# How binder mutations change a minibinder's fit to a nucleoside triphosphate pyrophosphohydrolase

The starting design is a 90-residue minibinder that rests a long helix and a neighbouring strand against a nucleoside triphosphate pyrophosphohydrolase from Rhodobacterales.

Target sequence: MTTAQMTFNGAKLALFVGRRLLVIERDDFAHIPYPGHWDFPGGGREGQETPEACALRETREEVGLEVDVSAITWRQSYERRNGRVWFFAAHLPAQRERDIVLGDEGQGWALVTPQWYLDHPLAVPHFADYLRQYLAHADGHAGPKRICR

Starting binder: VSEELKKFLLVQKKFNKVVRKNKKLLGIKHTMPIDDGLLLKVKDSDLEVEVTKEELFKIWDEVKDIKDEEEYAEKVVERIKEIKDRKLAQ

This is the structural model for those sequences.
Amino acid sequence: MTTAQMTFNGAKLALFVGRRLLVIERDDFAHIPYPGHWDFPGGGREGQETPEACALRETREEVGLEVDVSAITWRQSYERRNGRVWFFAAHLPAQRERDIVLGDEGQGWALVTPQWYLDHPLAVPHFADYLRQYLAHADGHAGPKRICR
Amino acid sequence: VSEELKKFLLVQKKFNKVVRKNKKLLGIKHTMPIDDGLLLKVKDSDLEVEVTKEELFKIWDEVKDIKDEEEYAEKVVERIKEIKDRKLAQ
């Protein structure tokens, strides 16, 4: 574990519930970055938490879902102007939709196909790029069954 | 991405926000975009109503020139409620 991996600004989670991607709406204040855009669960680091713990804590806080770290299937970090950000992907069974709890009555969320996000004029551009990278990776790892656990 | 698809996605977002701000009036517990419309989850039940892309565009044509925000929102809610009530009665 390098110091660079322990230093990060925030973490995001591309969370799939069944075949659909969970996205949340950013606040629509003109002074914030990407106002009103569709975003992923996640946020800034608190205390000494790991990037995984950060993304999962924010997911619980924002949409009420407890996601085990073992559900994370992809881990990638990116250097941004203001520091390192992590982007994770995780998959839950479709029935977990019942567990989603709106954390803020003013906050929007949706379950949509990845293509819906990629086509959206208000998708955050760099998150769309990260999502494309994950989807390309996932297609490459859909090969023969090698997992007997 | 076609200009019609972009228009749909923006209209969908605008109407979802109006509906979300009026959930109690509409008797729903949640509203969200789906790939081809809006999904309304009915309060105190497992029932769902889909407002289709075609229905959203029909409402948009009716409200797009309304400049008063309150009048705009009232019309959108009225039309969404009519659709919800009709589909639930089936």

Along the binder's first helix, V1, L5, K6, L9 and L10 cover the target's D119 to L122 stretch, with L9 also reaching target W116. Binder Q12 hydrogen bonds to that tryptophan. Farther along, binder K13 and R20 form salt bridges with target E25, and binder K17 pairs with target D28.

On the first strand, binder H30 and M32 lie against target W109, while binder P33 meets target W38, A110 and W116. Binder D35 hydrogen bonds to target T113, and binder K41 pairs with target E97.

All structures and effects on binding here are computed predictions, and none is an experimental measurement. Every mutation is in the binder, and each candidate is compared with the parent sequence, meaning the best design up to that point.

## H30F and K41V

Together, H30F and K41V are predicted to be strongly damaging. No reliable binding pose emerges, so there are no new contacts to inspect. In the parent sequence, H30 on the first strand lies against target W109, and K41 on the second forms a salt bridge with target E97. Phenylalanine keeps a ring but cannot hydrogen bond through it, and valine has no charge to offer a glutamate. Either change could be responsible.

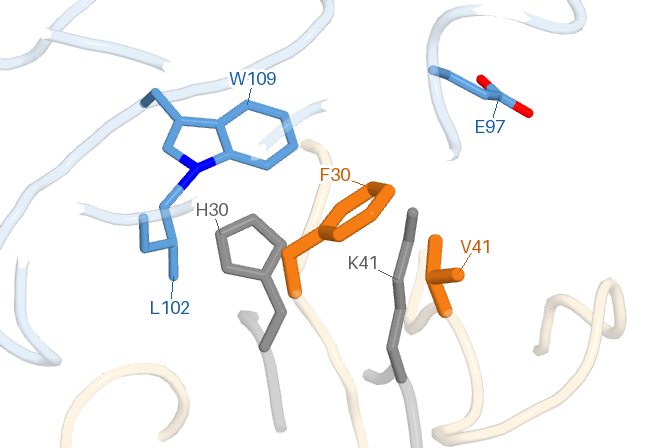
H30F and K41V near target E97, L102 and W109, with old side chains in gray, new ones in orange and target residues in blue. The close-ups each come from a single predicted structure, whose polar contacts are dashed; a bond that most other predictions lack is treated as absent in the text.

## M32Q

M32Q is predicted to be advantageous. The methionine rests on target W109 and A110, whereas the glutamine shifts to target L111, touching it and hydrogen bonding to its backbone. Binder R20 and H30 also gain hydrogen bonds to the backbone of target W109, although R20 gives up its links to target E25 and the G106 backbone.

A target strand with available backbone groups plausibly suits a polar neighbour, and glutamine supplies an amide with nearly methionine's reach. M32Q is carried forward.

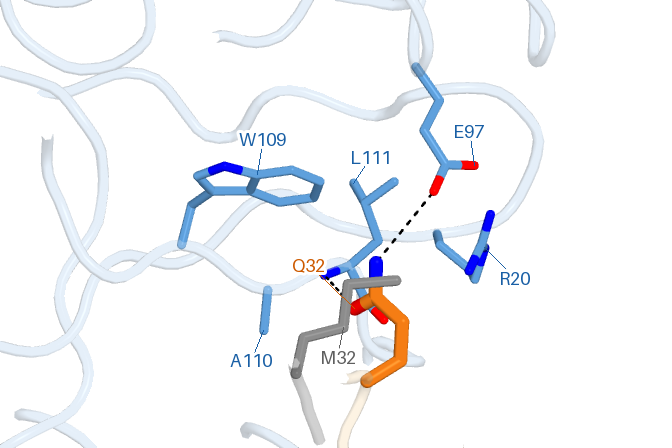
M32Q beside target W109, A110 and L111.

## K6N and K13Y

The pairing of K6N with K13Y is predicted to be tolerated, with no real gain. Both sit on the first helix, where position 6 only grazes target P121 as either lysine or asparagine. Y13 loses the lysine's salt bridge to target E25, but keeps the hydrogen bond to the target's G36 backbone and the contact with L122, and adds packing against G36 and H120. Ring packing may make up for the missing charge. The parent sequence stays.

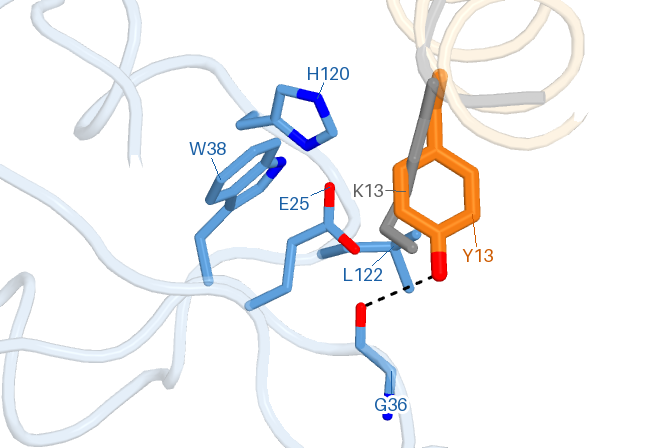
K13Y among target E25, G36, W38, H120 and L122.

## K13Y

On its own, K13Y is also predicted to be tolerated. The tyrosine again hydrogen bonds to the backbone of target G36 and lies against target H120 and L122. This suggests that the salt bridge from position 13 is replaceable, and that K6N is not masking a sizeable effect in the previous candidate. The mutation is not adopted.

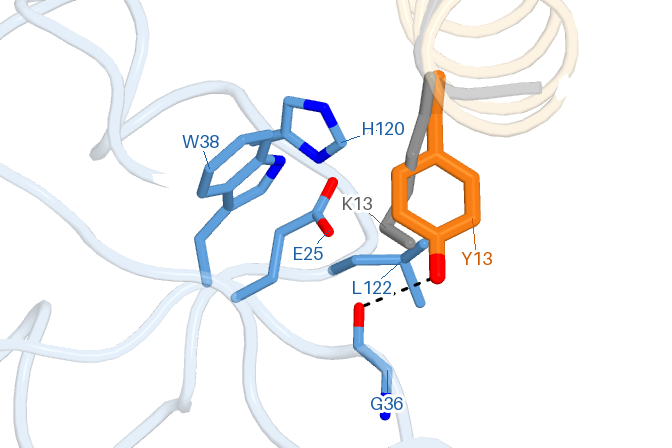
K13Y with target G36, H120 and L122, and nearby E25 and W38.

## K6I and K23Y

Combining K6I and K23Y, toward opposite ends of the first helix, is predicted to be advantageous. Isoleucine packs against target P121, which the lysine only brushes, and a compact hydrocarbon is a natural partner for a proline ring. Y23 makes no consistent target contact, while the lysine it replaces just grazes target G103.

Elsewhere, binder R20 regains target E25 and binder Q32 picks up target A110, but the hydrogen bonds to the target's W109 backbone disappear. The new proline contact is a tempting explanation, though neither mutation is tested alone. Both enter the parent sequence.

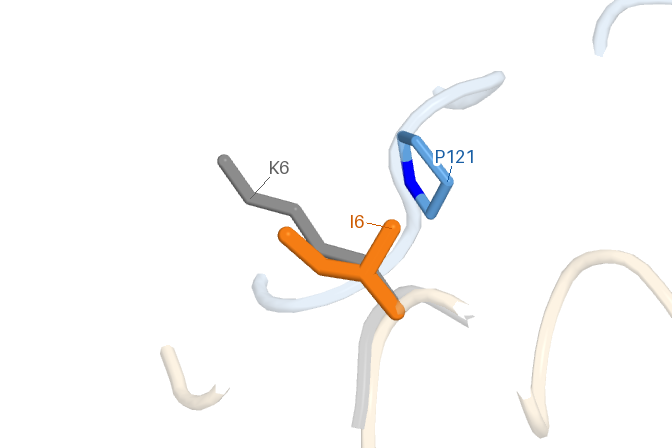
K6I next to target P121.

## K13L and D35Y

K13L with D35Y is predicted to be severely damaging. L13 packs against target W38, H120 and L122, but cannot make either the E25 salt bridge or the G36 backbone hydrogen bond. In the loop after the first strand, Y35 trades the aspartate's hydrogen bond to target T113 for packing on target W116 and a hydrogen bond to target D119.

Lysine and tyrosine at position 13 both donate a hydrogen bond to target G36, so losing that may matter. The bulky ring at 35 could equally be at fault, and neither mutation is kept.

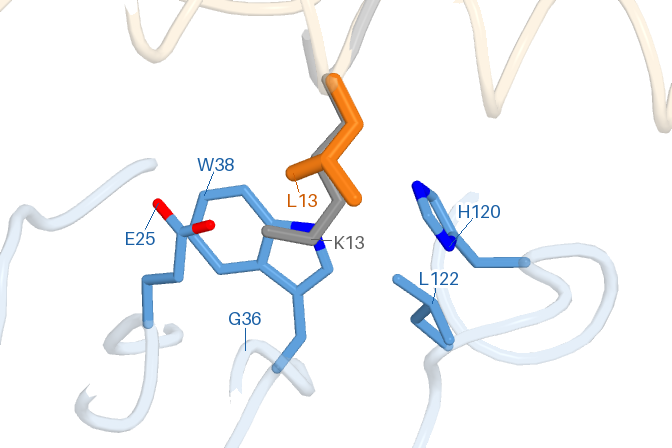
K13L amid target E25, G36, W38, H120 and L122.

## K13Y with I6 and Y23 in place

In the updated parent sequence, K13Y is once more predicted to be tolerated. This time the tyrosine hydrogen bonds to target E25 as well as the G36 backbone, and packs on target G36, H120 and L122. Binder L10 loses its contact with that same L122, so the ring may partly be taking over a neighbour's job. K13 stays.

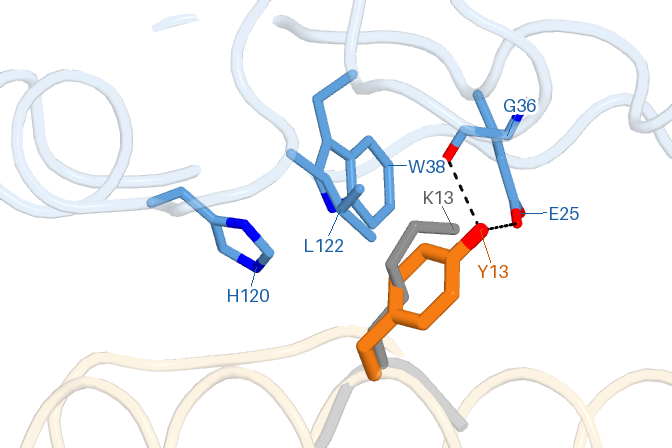
K13Y in the I6 and Y23 background, with target E25, G36, W38, H120 and L122.

## L5M and Q12R

The prediction for L5M plus Q12R is strongly damaging, and the binder finds no dependable pose. In the parent sequence these first-helix residues flank L9, with L5 against target D119 and Q12 hydrogen bonded to target W116. Methionine is more flexible than leucine. Arginine is long and charged and, unlike glutamine, cannot accept a hydrogen bond from a tryptophan's ring NH. That could explain the result, but the two effects cannot be separated.

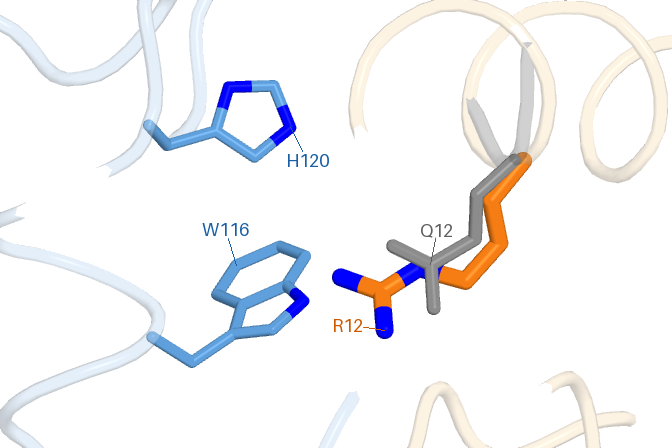
Q12R near target W116 and H120, with the variant laid onto the parent sequence's pose.

## V19A and V77A

V19A and V77A together are predicted to be advantageous. Position 19 is on the first helix and position 77 on the third, and neither holds a target contact before or after. The differences appear elsewhere: binder Y23 now packs on target G103 and D104, binder K29 meets target L102, and binder R20 lets go of target E25.

Smaller side chains might let the binder settle differently against this target loop, and alanine favors helices more than valine does. The contacts at the mutated sites do not explain the gain, however. Both mutations are carried forward.

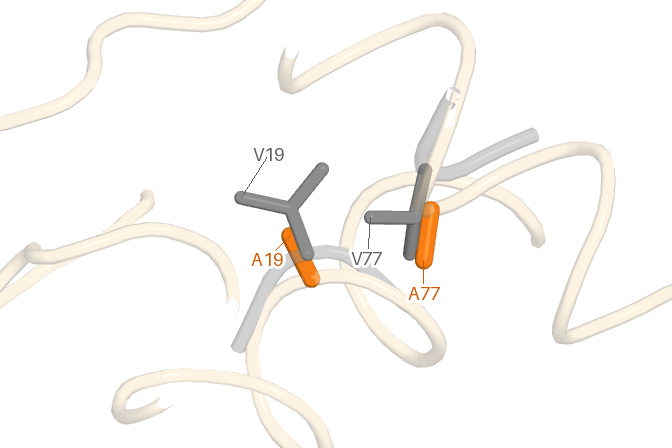
V19A and V77A, with no target residue close enough to be drawn.

## L9A and D35T

Introducing L9A and D35T is predicted to be highly damaging, leaving no trustworthy pose. Binder L9 normally sits among target W116, D119, H120 and P121, a space that alanine's methyl group is unlikely to fill. Threonine at 35 can still hydrogen bond in principle, but lacks the carboxylate that aspartate offers target T113. Both losses are plausible causes.

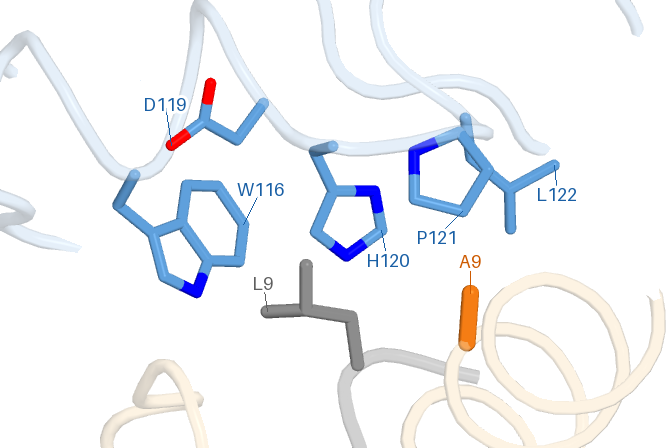
L9A facing target W116, D119, H120, P121 and L122.

## L5Y and L10F

The double mutation L5Y and L10F is predicted to be very damaging. Y5 only skims target W116 and D119, and F10 fails to hold the leucine's contacts with target P121 and L122. Binder L9 also loses target D119. Although both new side chains are larger, the helix ends up packing less well, which suggests that at least one ring is the wrong shape for this surface.

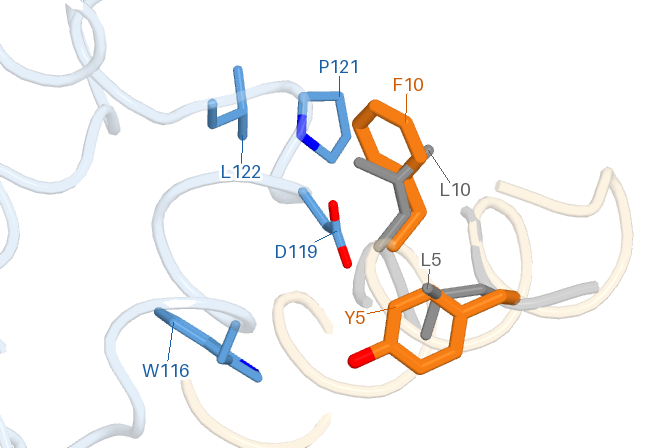
L5Y and L10F with target W116, D119, P121 and L122.

## L9R and Y23W

L9R alongside Y23W is predicted to be damaging. Arginine still lies against target W116, H120 and P121, but loses D119 and forms no salt bridge with it. Nearby, binder L5 also loses target D119, and binder Q12 loses its hydrogen bond to target W116. W23 keeps target D104 but not G103. A long, charged residue at 9 may unsettle its neighbours, though the tryptophan could share the blame.

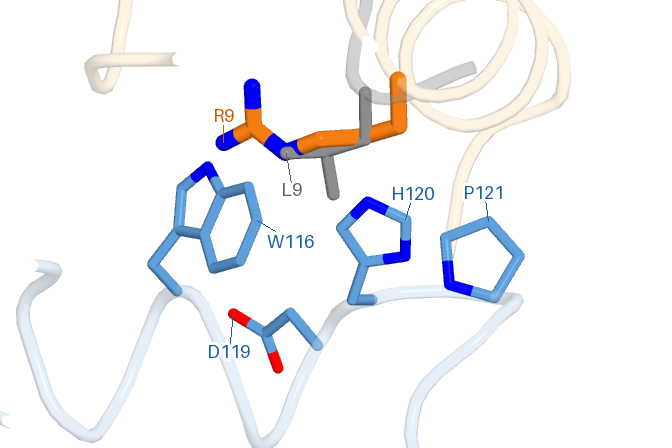
R9 replacing L9 against target W116, D119, H120 and P121.

## Q12V and K17R

Taken together, Q12V and K17R are predicted to be strongly damaging. Valine cannot make the glutamine's hydrogen bond to target W116 and drops out of contact. R17, farther along the helix, forms salt bridges with target E25 and D28, which the lysine only grazes in the parent sequence.

The binder shifts as well: its V1 and L5 leave target D119, and its L9 leaves target W116. The added charge pairs apparently do not compensate for loosening that end of the helix.

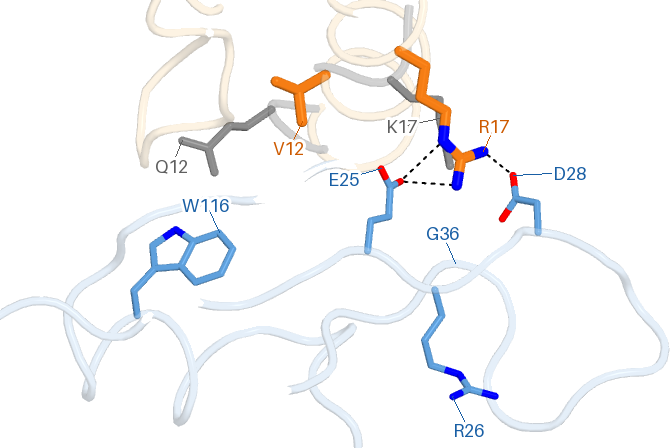
Q12V and K17R with target E25, R26, D28, G36 and W116.

## L5M and L9I

L5M combined with L9I is predicted to be damaging. The pose moves, M5 has no lasting target contact, and I9 lies on target H120, P121 and L122, away from W116 and D119. Binder L10 loses target P121 and L122 in the process. Isoleucine is as hydrophobic as leucine but branches closer to the backbone, so shape may matter here, with the caveat that L5M could also drive the shift.

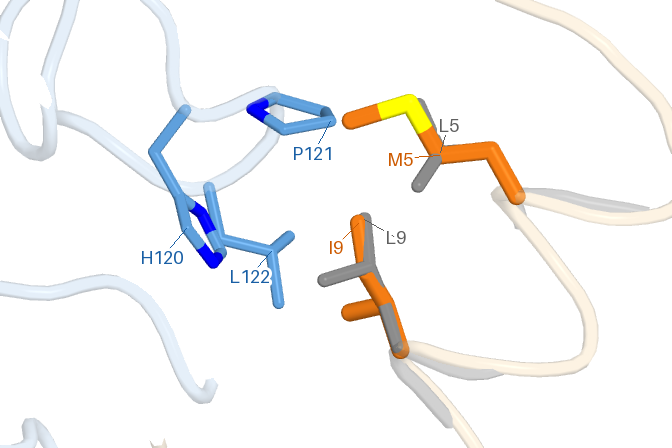
L5M and L9I near target H120, P121 and L122, with the old binder laid onto the new pose.

## H30M

By itself, H30M is predicted to be damaging. Methionine touches the same target residues as histidine, L102 and W109, so the local partners do not explain the result. However, binder Y23 and K29 lose their packing on the target's L102 to D104 loop. Histidine's compact, polar ring may help hold this region in place in a way a flexible chain does not.

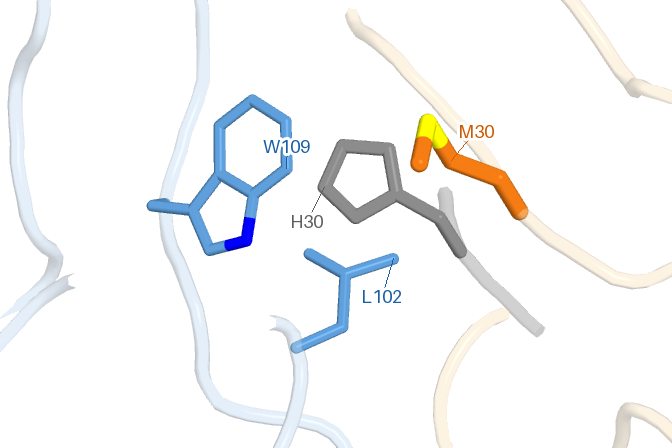
H30M beside target L102 and W109.

## L9Q

The single mutation L9Q is predicted to be damaging. Glutamine keeps target H120 and P121 and adds a hydrogen bond to the W116 backbone, but no longer packs on W116 or D119. Binder Y23 and K29 also lose their packing on the target loop.

This candidate isolates position 9 and suggests that leucine's nonpolar fit is worth more than a new hydrogen bond. The alanine, arginine and isoleucine candidates are consistent with that reading.

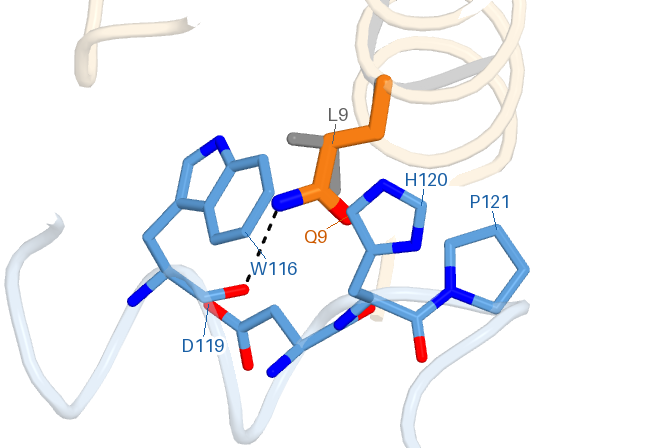
L9Q among target W116, D119, H120 and P121.

## L10V and Y23F

For L10V with Y23F, the predicted effect is severely damaging. Valine no longer holds target P121 and L122, and phenylalanine loses target G103 and D104. Binder K29 also loses its packing on target L102 and its backbone hydrogen bond with target G103. Valine may be too short, and the tyrosine hydroxyl may suit this polar loop, but with both ends of the helix altered the cause stays open.

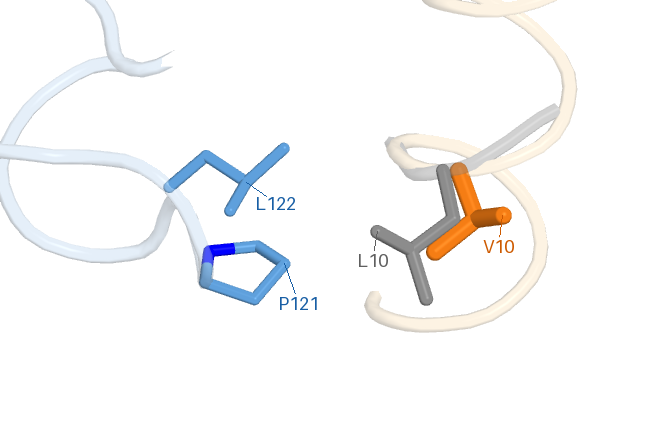
L10V opposite target P121 and L122.

## K13Y and N16H

Making both K13Y and N16H is predicted to be tolerated. Y13 gives up the salt bridge but keeps the hydrogen bond to the target's G36 backbone, and spreads over target E25, G36, W38, H120 and L122. One helical turn away, H16 packs on target W38, which asparagine hardly reaches, and hydrogen bonds to target E25. Binder R20 gains target E25 but loses its hydrogen bond to the G106 backbone. The fuller interface brings no predicted benefit, so the parent sequence is unchanged.

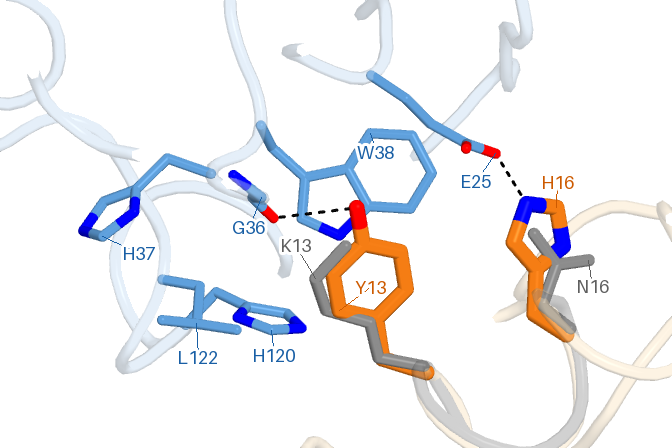
K13Y and N16H with target E25, G36, H37, W38, H120 and L122.

## P33A

P33A alone is predicted to be strongly damaging. The proline on the first strand nestles against target W38, A110 and W116, whereas alanine makes only glancing contact with target W109 to V112 and W116. Binder Y23 and K29 again lose their packing on the target loop. Proline probably contributes both a ring that fits between the tryptophans and a restrained backbone that positions the strand.

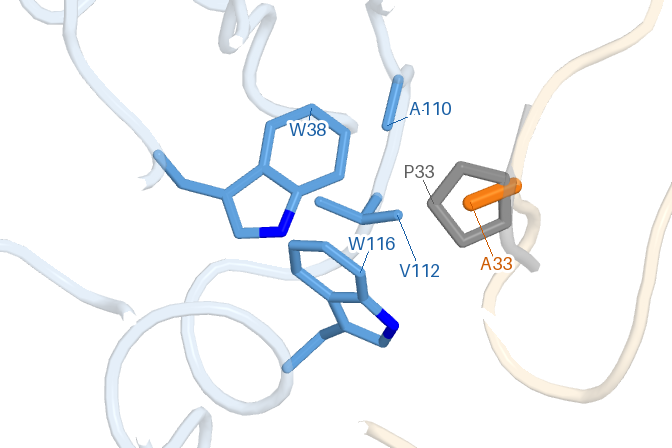
P33A near target W38, A110, V112 and W116.

## What this target wants from a binder

The best design carries K6I, V19A, K23Y, M32Q and V77A. It has a confidently modelled interface and is predicted to bind much better than the starting design.

Final binder: VSEELIKFLLVQKKFNKVARKNYKLLGIKHTQPIDDGLLLKVKDSDLEVEVTKEELFKIWDEVKDIKDEEEYAEKVAERIKEIKDRKLAQ

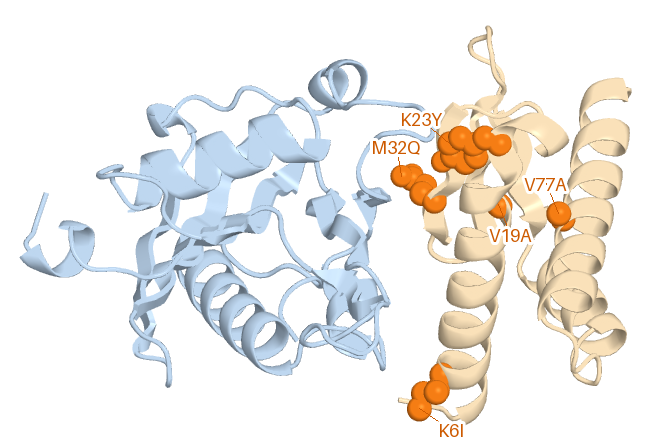
The final complex, with the target in pale blue, the binder in pale orange and side chains that differ from the start as orange spheres.

The predictions favor a close nonpolar fit around target W116, with leucine at binder position 9 and proline at 33, each supported by a single mutation. They also favor keeping binder L5 and L10 against target D119 to L122, and binder Q12, D35 and K41 as polar partners for target W116, T113 and E97, though that evidence comes from paired mutations.

On the binder's strand, the predictions prefer histidine at 30 and glutamine at 32, which reaches the target's L111 backbone. Binder position 13 accepts lysine or tyrosine, both hydrogen bond donors to target G36. Binder I6 with Y23, and A19 with A77, are favored as pairs, although I6 has no steady contact in the final model and the alanines presumably act indirectly.

The predictions argue against shrinking binder P33, making position 9 polar, or resizing the flanking leucines. They also give little reason to chase salt bridges at the expense of packing: the one between binder R20 and target E25 appears in advantageous and damaging candidates alike, and the final design does without it.